# Reshaping a minibinder against a peptidyl-prolyl cis-trans isomerase

The starting design was a helical, 76-residue minibinder directed at a peptidyl-prolyl cis-trans isomerase.

Target sequence: MRRLLCTSLLALTAATAAAQNDAAAAAKEPGAVVTPSGLVYRALKEGVGASPGATDRVRVHYRGTFLDGREFDSSYARKQPAEFALNRVIKCWTEGVQLMKVGGKARLTCPPAIAYGERGAGGVIPPNATLQFEIELLAINGK

Starting binder: MSEKEYFKKDLEEFKEIAKNEDLSEEDKKNFEKIKEKPEEYIVKLLKKPNLSKEFKQGLFILLMQYAAVVEAEKNQ

The predicted pose of the binder on its target:
């Protein structure tokens, strides 16, 4: 009995500390939700349509930044949004875009464990990088 | 279908979208090498200062799709 209670308390405190350390400023923004994965999700504009499932293809506009605000990627200067299967991207997007509705816009703050991890990606994404994305969900499966 | 086969399809989709990008001969060579060493050559191209934002955006999506392959292979 005592060991189970201690394990539960320890797991709760560790998860809470890790989430705040990785994305504390984002988690304090109005309307922000911190999920168990450490994702910080904040709706910027509520959609009114459907939400995608994990195996759906989605069409989005997005802007990706490091925590210091430096942009590393964006789709907003083009007529051709990004399209992809939602289960074939980083975990942060797989989880976070499922929380959106078509027509909505959200900010995702992605700790490294649900992004590019300790490895990063060839110096383009540094090791242990927390990334932020503003994502606008335009369509699910072409609709 | 394996994760690597899905990645090859993702790469072919990107090649069709990107076929009008005005690439130097060096950049064309690096682009063709993505299928053999995806992360190395995607990153090499992302570091080029003169590629269009549209092409670089496609490269970032492809890099994200490759990261998903790497993560899936860790669980095998």
């Amino acid at each position: 009995m005592r060991r189970l209670l201690c394990t539960s308390l320890l797991a709760l405190t560790a998860a809470t500390a890790a989430a705040q350390n990785d994305a504390a400023a984002a988690a304090k923004e109005p309307g922000a939700v911190v999920t168990p994965s450490g994702l910080v999700y904040r709706a910027l504009k509520e959609g009114v349509g459907a939400s995608p499932g994990a195996t759906d293809r989605v069409r989005v506009h997005y802007r990706g930044t490091f925590l210091d605000g430096r942009e590393f990627d964006s789709s907003y200067a083009r007529k051709q949004p990004a399209e992809f299967a939602l289960n074939r991207v980083i975990k942060c997007w797989t989880e976070g875009v499922q929380l959106m509705k078509v027509g909505g816009k959200a900010r995702l703050t992605c700790p490294p464990a649900i992004a590019y991890g300790e490895r990063g990606a060839g110096g383009v994404i540094p090791p242990n990088a927390t990334l932020q994305f503003e994502i606008e969900l335009l369509a699910i499966n072409g609709k | 279908m394996s994760e690597k086969e899905y990645f090859k399809k993702d790469l072919e989709e990107f090649k069709e979208i990107a076929k009008n990008e005005d690439l130097s001969e060096e950049d064309k060579k690096n682009f063709e090498k993505i299928k053999e060493k995806p992360e190395e050559y995607i990153v090499k191209l992302l570091k080029k200062p003169n590629l269009s934002k549209e092409f670089k955006q496609g490269l970032f999506i492809l890099l994200m799709q490759y990261a998903a392959v790497v993560e899936a292979e860790k669980n095998q």

Binder helix 4 supplied most of the interface. Its Q57 lay against target Y62 and S75, while its F60, I61 and M64 covered a largely hydrophobic surface including target F72, V89, W93 and V124. Helix 3 rested on the target loop spanning R119 to V124, and E3, Y6 and D10 of helix 1 gathered around target R88. All structures and changes in binding described here were computed, not measured.

Each round altered the best design so far, called the reference.

## Round 1: E54R and I61P

Together, E54R and I61P in helix 4 were predicted to be deleterious. Binder I61 had touched target Y62, A82 and W93, whereas proline only grazed target R78, and the new arginine found no lasting partner. The binder shifted, and its V43 and K47 lost contact with target V124. Proline may have distorted the helix, although its effect was not isolated.

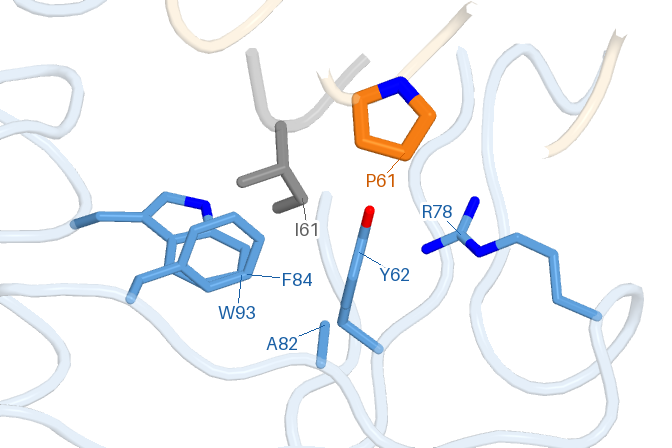
I61P near target Y62, A82 and W93, with the old side chain gray, the new one orange and target residues blue. Only one of the repeated predictions is pictured each time, with dashes for its possible hydrogen bonds; the description keeps to bonds found in a majority of the models.

## Round 2: K56R and F60L

The helix 4 swaps K56R and F60L were computed to be strongly unfavorable. Binder K56 had only brushed target D73, but F60 had nestled against target F72, D73 and V124. The variant could not be placed reliably, so loss of the aromatic ring is only a plausible cause.

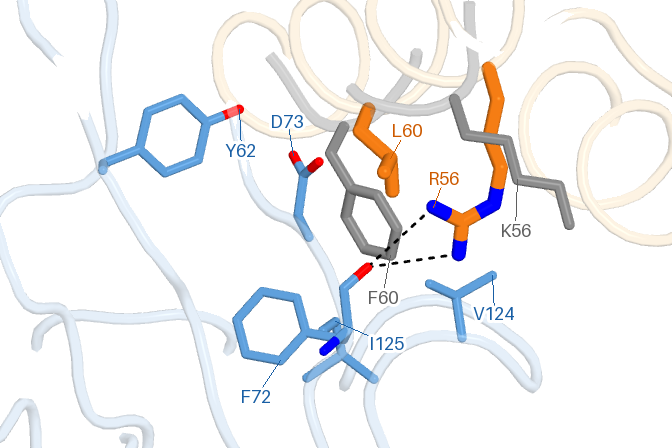
F60L and K56R with target Y62, F72, D73, V124 and I125.

## Round 3: K53Y

K53Y, in helix 4, was predicted to be neutral. A backbone hydrogen bond to target R78 gave way to tyrosine packing against target A77, while binder K47 lost its contacts with target G122 and V124. Gains and losses may have cancelled, and the swap was not kept.

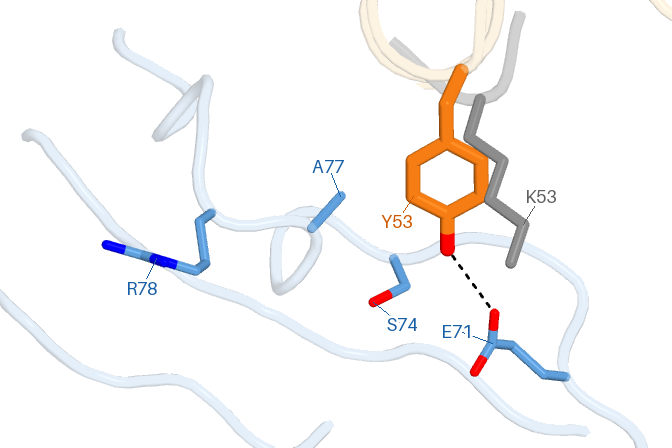
K53Y beside target S74, A77 and R78.

## Round 4: V70Y

Enlarging a helix 4 side chain with V70Y was computed to be unfavorable. The valine had scarcely reached target R119, and the variant had no dependable binding geometry. The contacts did not explain the loss.

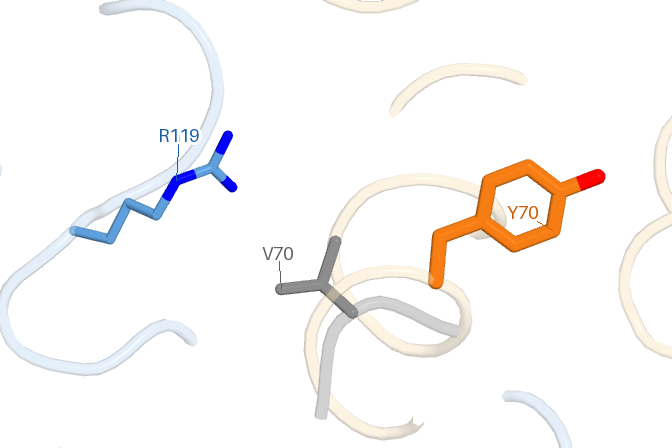
V70Y next to target R119.

## Round 5: E39L and F60M

Pairing E39L in helix 3 with F60M in helix 4 was predicted to be deleterious. Leucine could not preserve the glutamate's salt bridge to target R119, and methionine lacked the ring that had met target F72. Either could have mattered, and the variant's placement was uncertain.

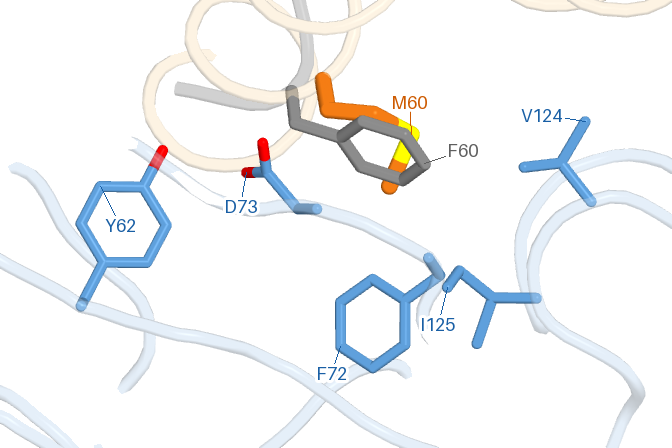
F60M among target F72, D73, V124 and I125.

## Round 6: Q57H and F60W

Q57H and F60W, both in helix 4, were computed to be strongly favorable. Histidine kept the glutamine's contacts with target Y62 and S75, reached R78, and hydrogen-bonded to D73 and the S74 backbone. Tryptophan retained the phenylalanine's packing, extended it to target I125 and hydrogen-bonded to the target's F72 backbone. Nearby, binder I61 traded target Y62 and A82 for F84, and binder M64 gained target F133.

Both new rings combine a flat surface with hydrogen-bonding nitrogen, which probably suited this patch of hydrophobic side chains and exposed backbone. Their contributions were not separated. The variant became the reference.

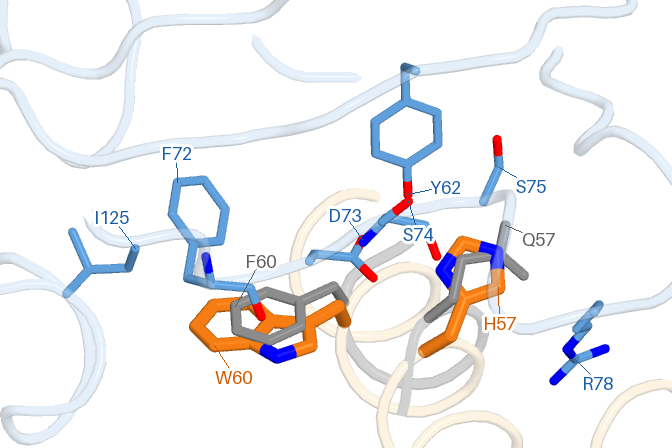
Q57H and F60W with target Y62, F72, D73, S74, S75, R78 and I125.

## Round 7: Y6F

Removing a hydroxyl from helix 1 with Y6F was predicted to be highly deleterious. Both rings lay against target R88, so the contacts left this large effect unexplained.

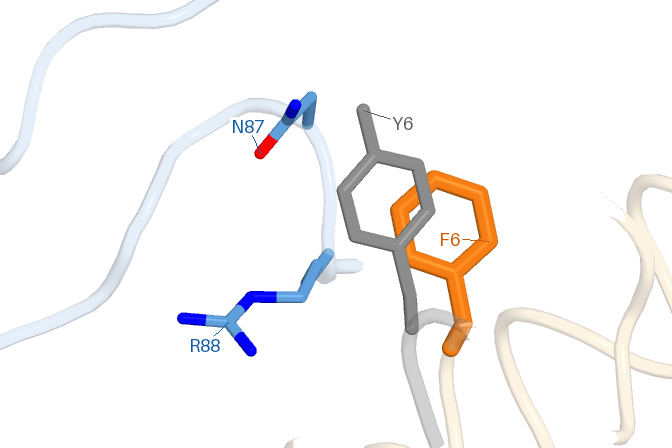
Y6F near target N87 and R88, with the old binder superimposed on the new pose.

## Round 8: V43R and L63M

The combination of V43R and L63M was computed to be very unfavorable. Binder V43 in helix 3 had touched target G122 and V124, and binder L63 in helix 4 had touched target A121. No trustworthy complex emerged. A long, charged arginine might fit poorly against this nonpolar stretch of loop, though methionine could also have contributed.

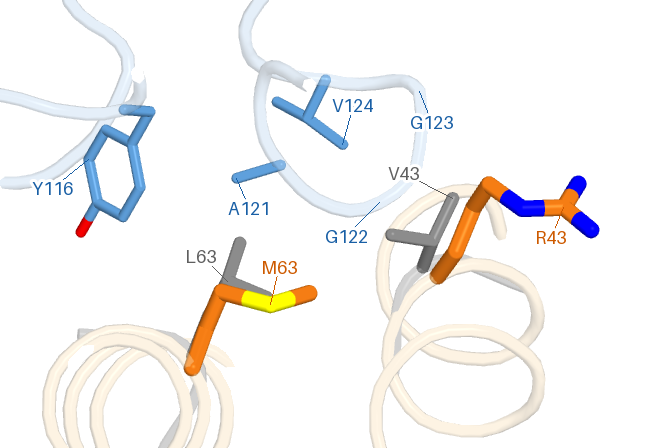
V43R and L63M beside target A121, G122 and V124.

## Round 9: H57M and W60M

H57M with W60M in helix 4 was predicted to be strongly deleterious. The methionines still touched much of the same target surface, including Y62, F72 and V124, but the rings' hydrogen bonds disappeared. Binder L46 and K47 also released target V124. New salt bridges from binder E3 and E13 to target R88 and R57, respectively, did not compensate. Flexible hydrophobic packing seemed a poor substitute for the polar rings.

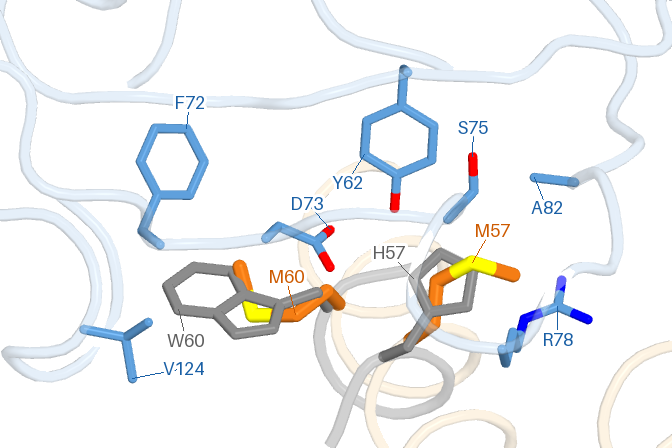
H57M and W60M with target Y62, F72, D73, S75 and V124.

## Round 10: K53E and I61F

Introducing K53E and I61F into helix 4 was computed to be highly unfavorable. In the reference, binder K53 only skimmed target A77, while binder I61 rested on target F84. Phenylalanine may have crowded that site, but without a reliable pose, this could not be distinguished from an effect of the charge reversal.

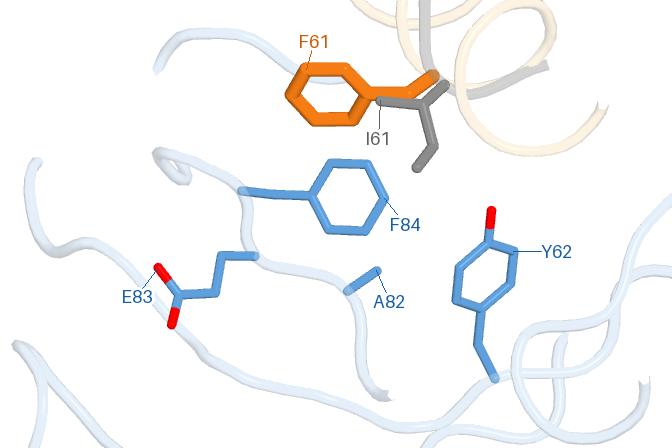
I61F near target Y62, A82, E83 and F84.

## Round 11: W60N and E71K

The binder swaps W60N and E71K in helix 4 were predicted to be severely deleterious. Asparagine offered far less surface to target F72 and V124, and lysine put a positive charge where glutamate had paired with target K91. Both were plausible liabilities, although the bound arrangement was uncertain.

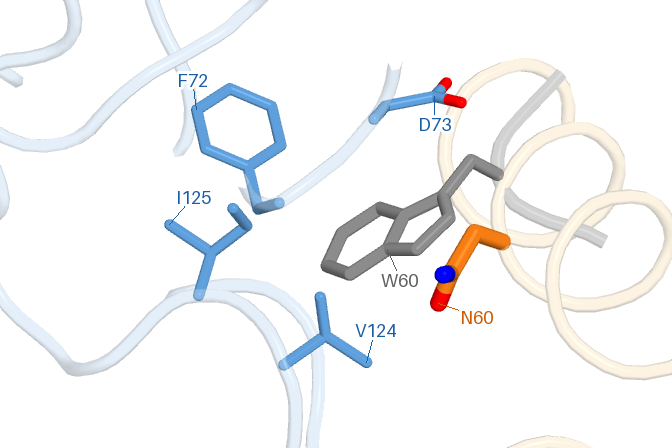
W60N among target F72, D73, V124 and I125.

## Round 12: W60D

On its own, W60D was computed to be strongly unfavorable. The variant had no well-defined pose. Aspartate probably forfeited the tryptophan's broad packing and its hydrogen bond to the target's F72 backbone, and may also have repelled target D73.

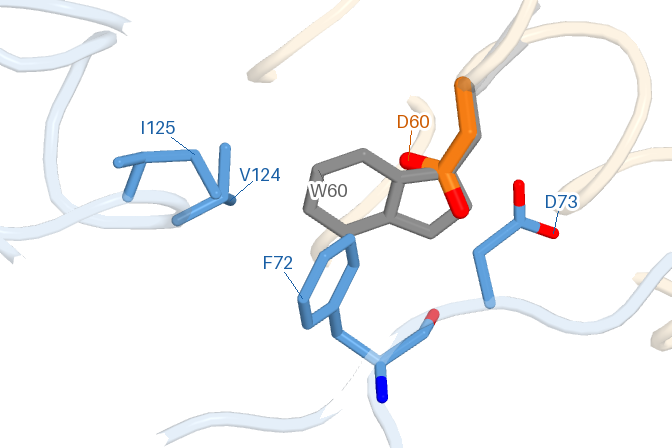
W60D with target F72, D73, V124 and I125, the variant overlaid on the earlier design's pose.

## Round 13: D10T

In helix 1, D10T was predicted to be beneficial. The aspartate had formed a salt bridge with target R88, whereas threonine made no persistent target contact. However, binder E3 now packed against that arginine and formed a salt bridge with it, and the backbone of binder M1 hydrogen-bonded to it. Removing a competing carboxylate may have let the arginine settle against the binder's N-terminus. D10T joined Q57H and F60W in the reference.

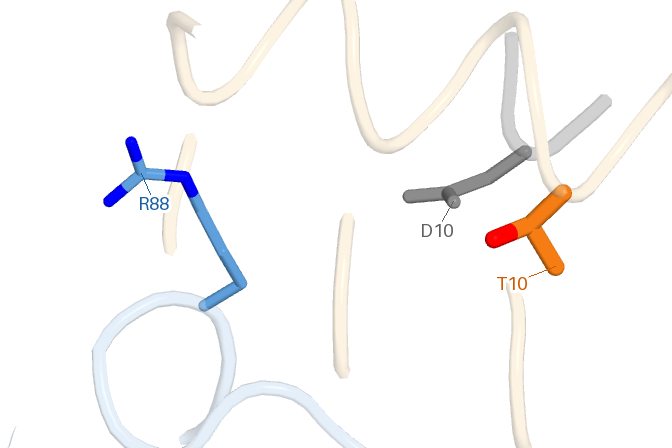
D10T beside target R88.

## Round 14: V43I

The helix 3 swap V43I was predicted to be neutral. Isoleucine preserved the valine's contacts with target G122 and V124 and added target A121, which binder E39 ceased to touch. The trade apparently brought no net gain, and valine stayed.

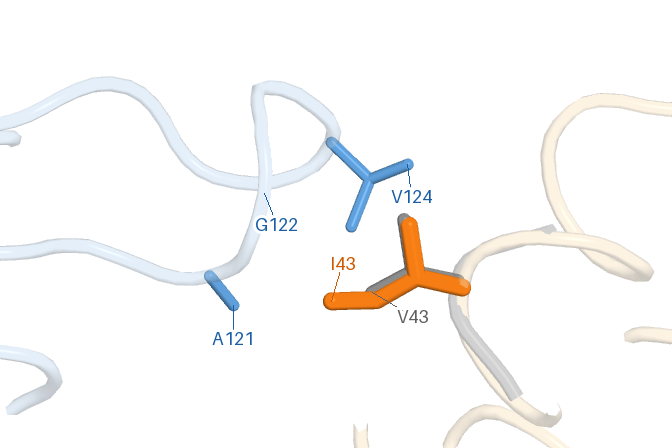
V43I with target A121, G122 and V124.

## Round 15: Y6K

Y6K, in helix 1, was computed to be very unfavorable. In this reference, tyrosine lay against target A85 and R88 and hydrogen-bonded to the A85 backbone. Lysine kept only the R88 contact, and binder M1 lost its hydrogen bond to that arginine. Taken with Y6F, this suggested that the tyrosine hydroxyl mattered, although its bond had not been evident in round 7.

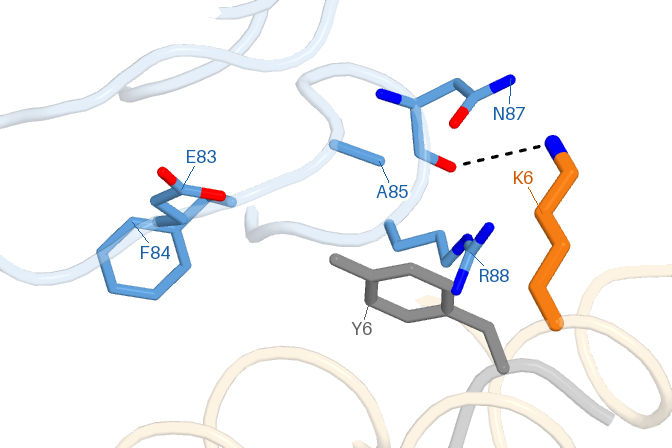
Y6K near target A85, N87 and R88.

## Round 16: L63Q

Making helix 4 more polar with L63Q was predicted to be highly deleterious. Leucine had rested on target A121, and the variant could not be positioned with confidence. An amide may have been costly to bury against that small, nonpolar side chain.

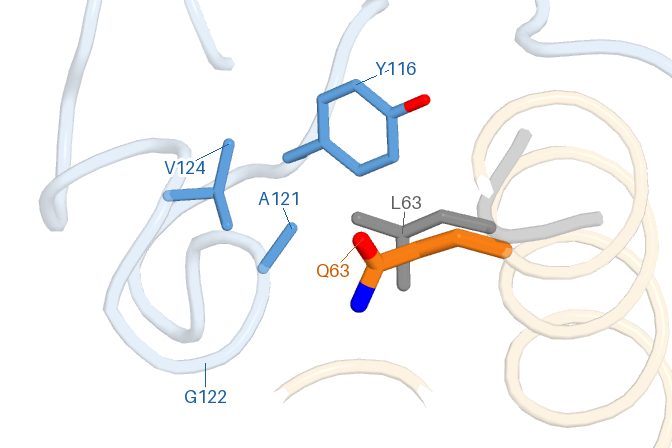
L63Q beside target Y116, A121, G122 and V124.

## Round 17: E3S and A67L

E3S in helix 1 and A67L in helix 4 were jointly computed to be strongly unfavorable. Serine gave up the glutamate's salt bridge and hardly reached target R88. Leucine touched target Y116 as alanine had, but binder M64 lost target I90, binder E39 lost target A121, and binder E54 lost a backbone hydrogen bond to target R78. The missing charge, the added bulk or both could have been responsible.

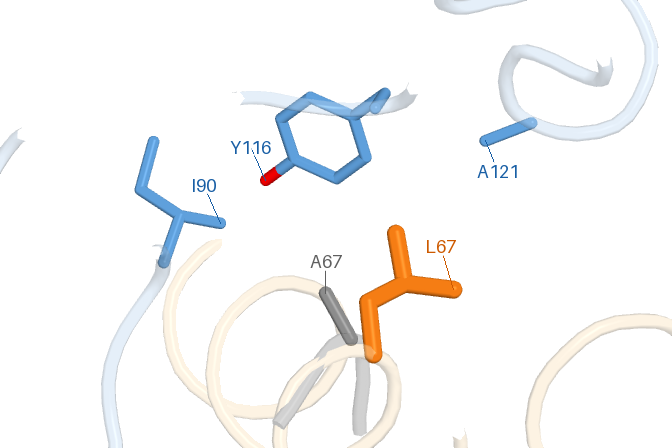
A67L with target I90, Y116 and A121.

## The final design

The best design carried D10T, Q57H and F60W. Together these swaps were predicted to be strongly beneficial relative to the start, and the interface was modelled with confidence.

Final binder: MSEKEYFKKTLEEFKEIAKNEDLSEEDKKNFEKIKEKPEEYIVKLLKKPNLSKEFKHGLWILLMQYAAVVEAEKNQ

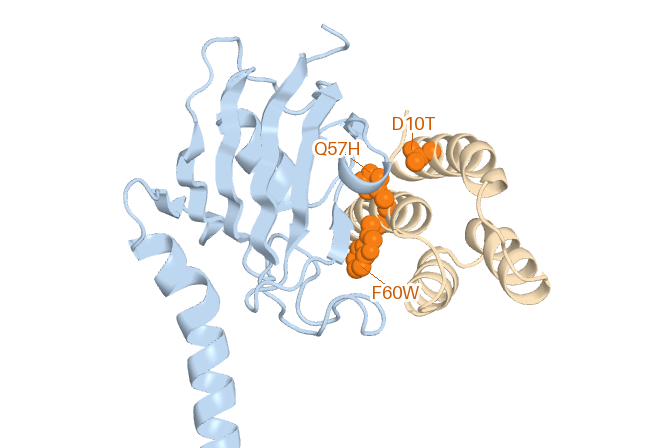
The final complex, with the target pale blue, the binder pale orange and side chains that differ from the start as orange spheres.

## What this target wants from a binder

The predictions favored a helix 4 bearing hydrogen-bonding rings: histidine at 57 against target D73 and S74, and tryptophan at 60 against target F72, V124 and I125. Around them, the preferred design kept aliphatic residues, with valine at 43 (isoleucine was tolerated) and leucine at 63 on the target's A121 to V124 loop, and isoleucine at 61 on target F84. Binder M64 packed extensively around target W93 but was never varied.

Near target R88, the models favored tyrosine at binder position 6 and threonine over aspartate at 10, so a salt bridge was not always worth keeping. Binder glutamates 3, 39 and 71 paired with target R88, R119 and K91, respectively, though none was tested alone.

The predictions argued against replacing binder Y6, or placing aspartate at 60, glutamine at 63 or tyrosine at 70. Less directly, paired swaps cautioned against other nonaromatic residues at 60, proline or phenylalanine at 61, arginine at 43 and leucine at 67.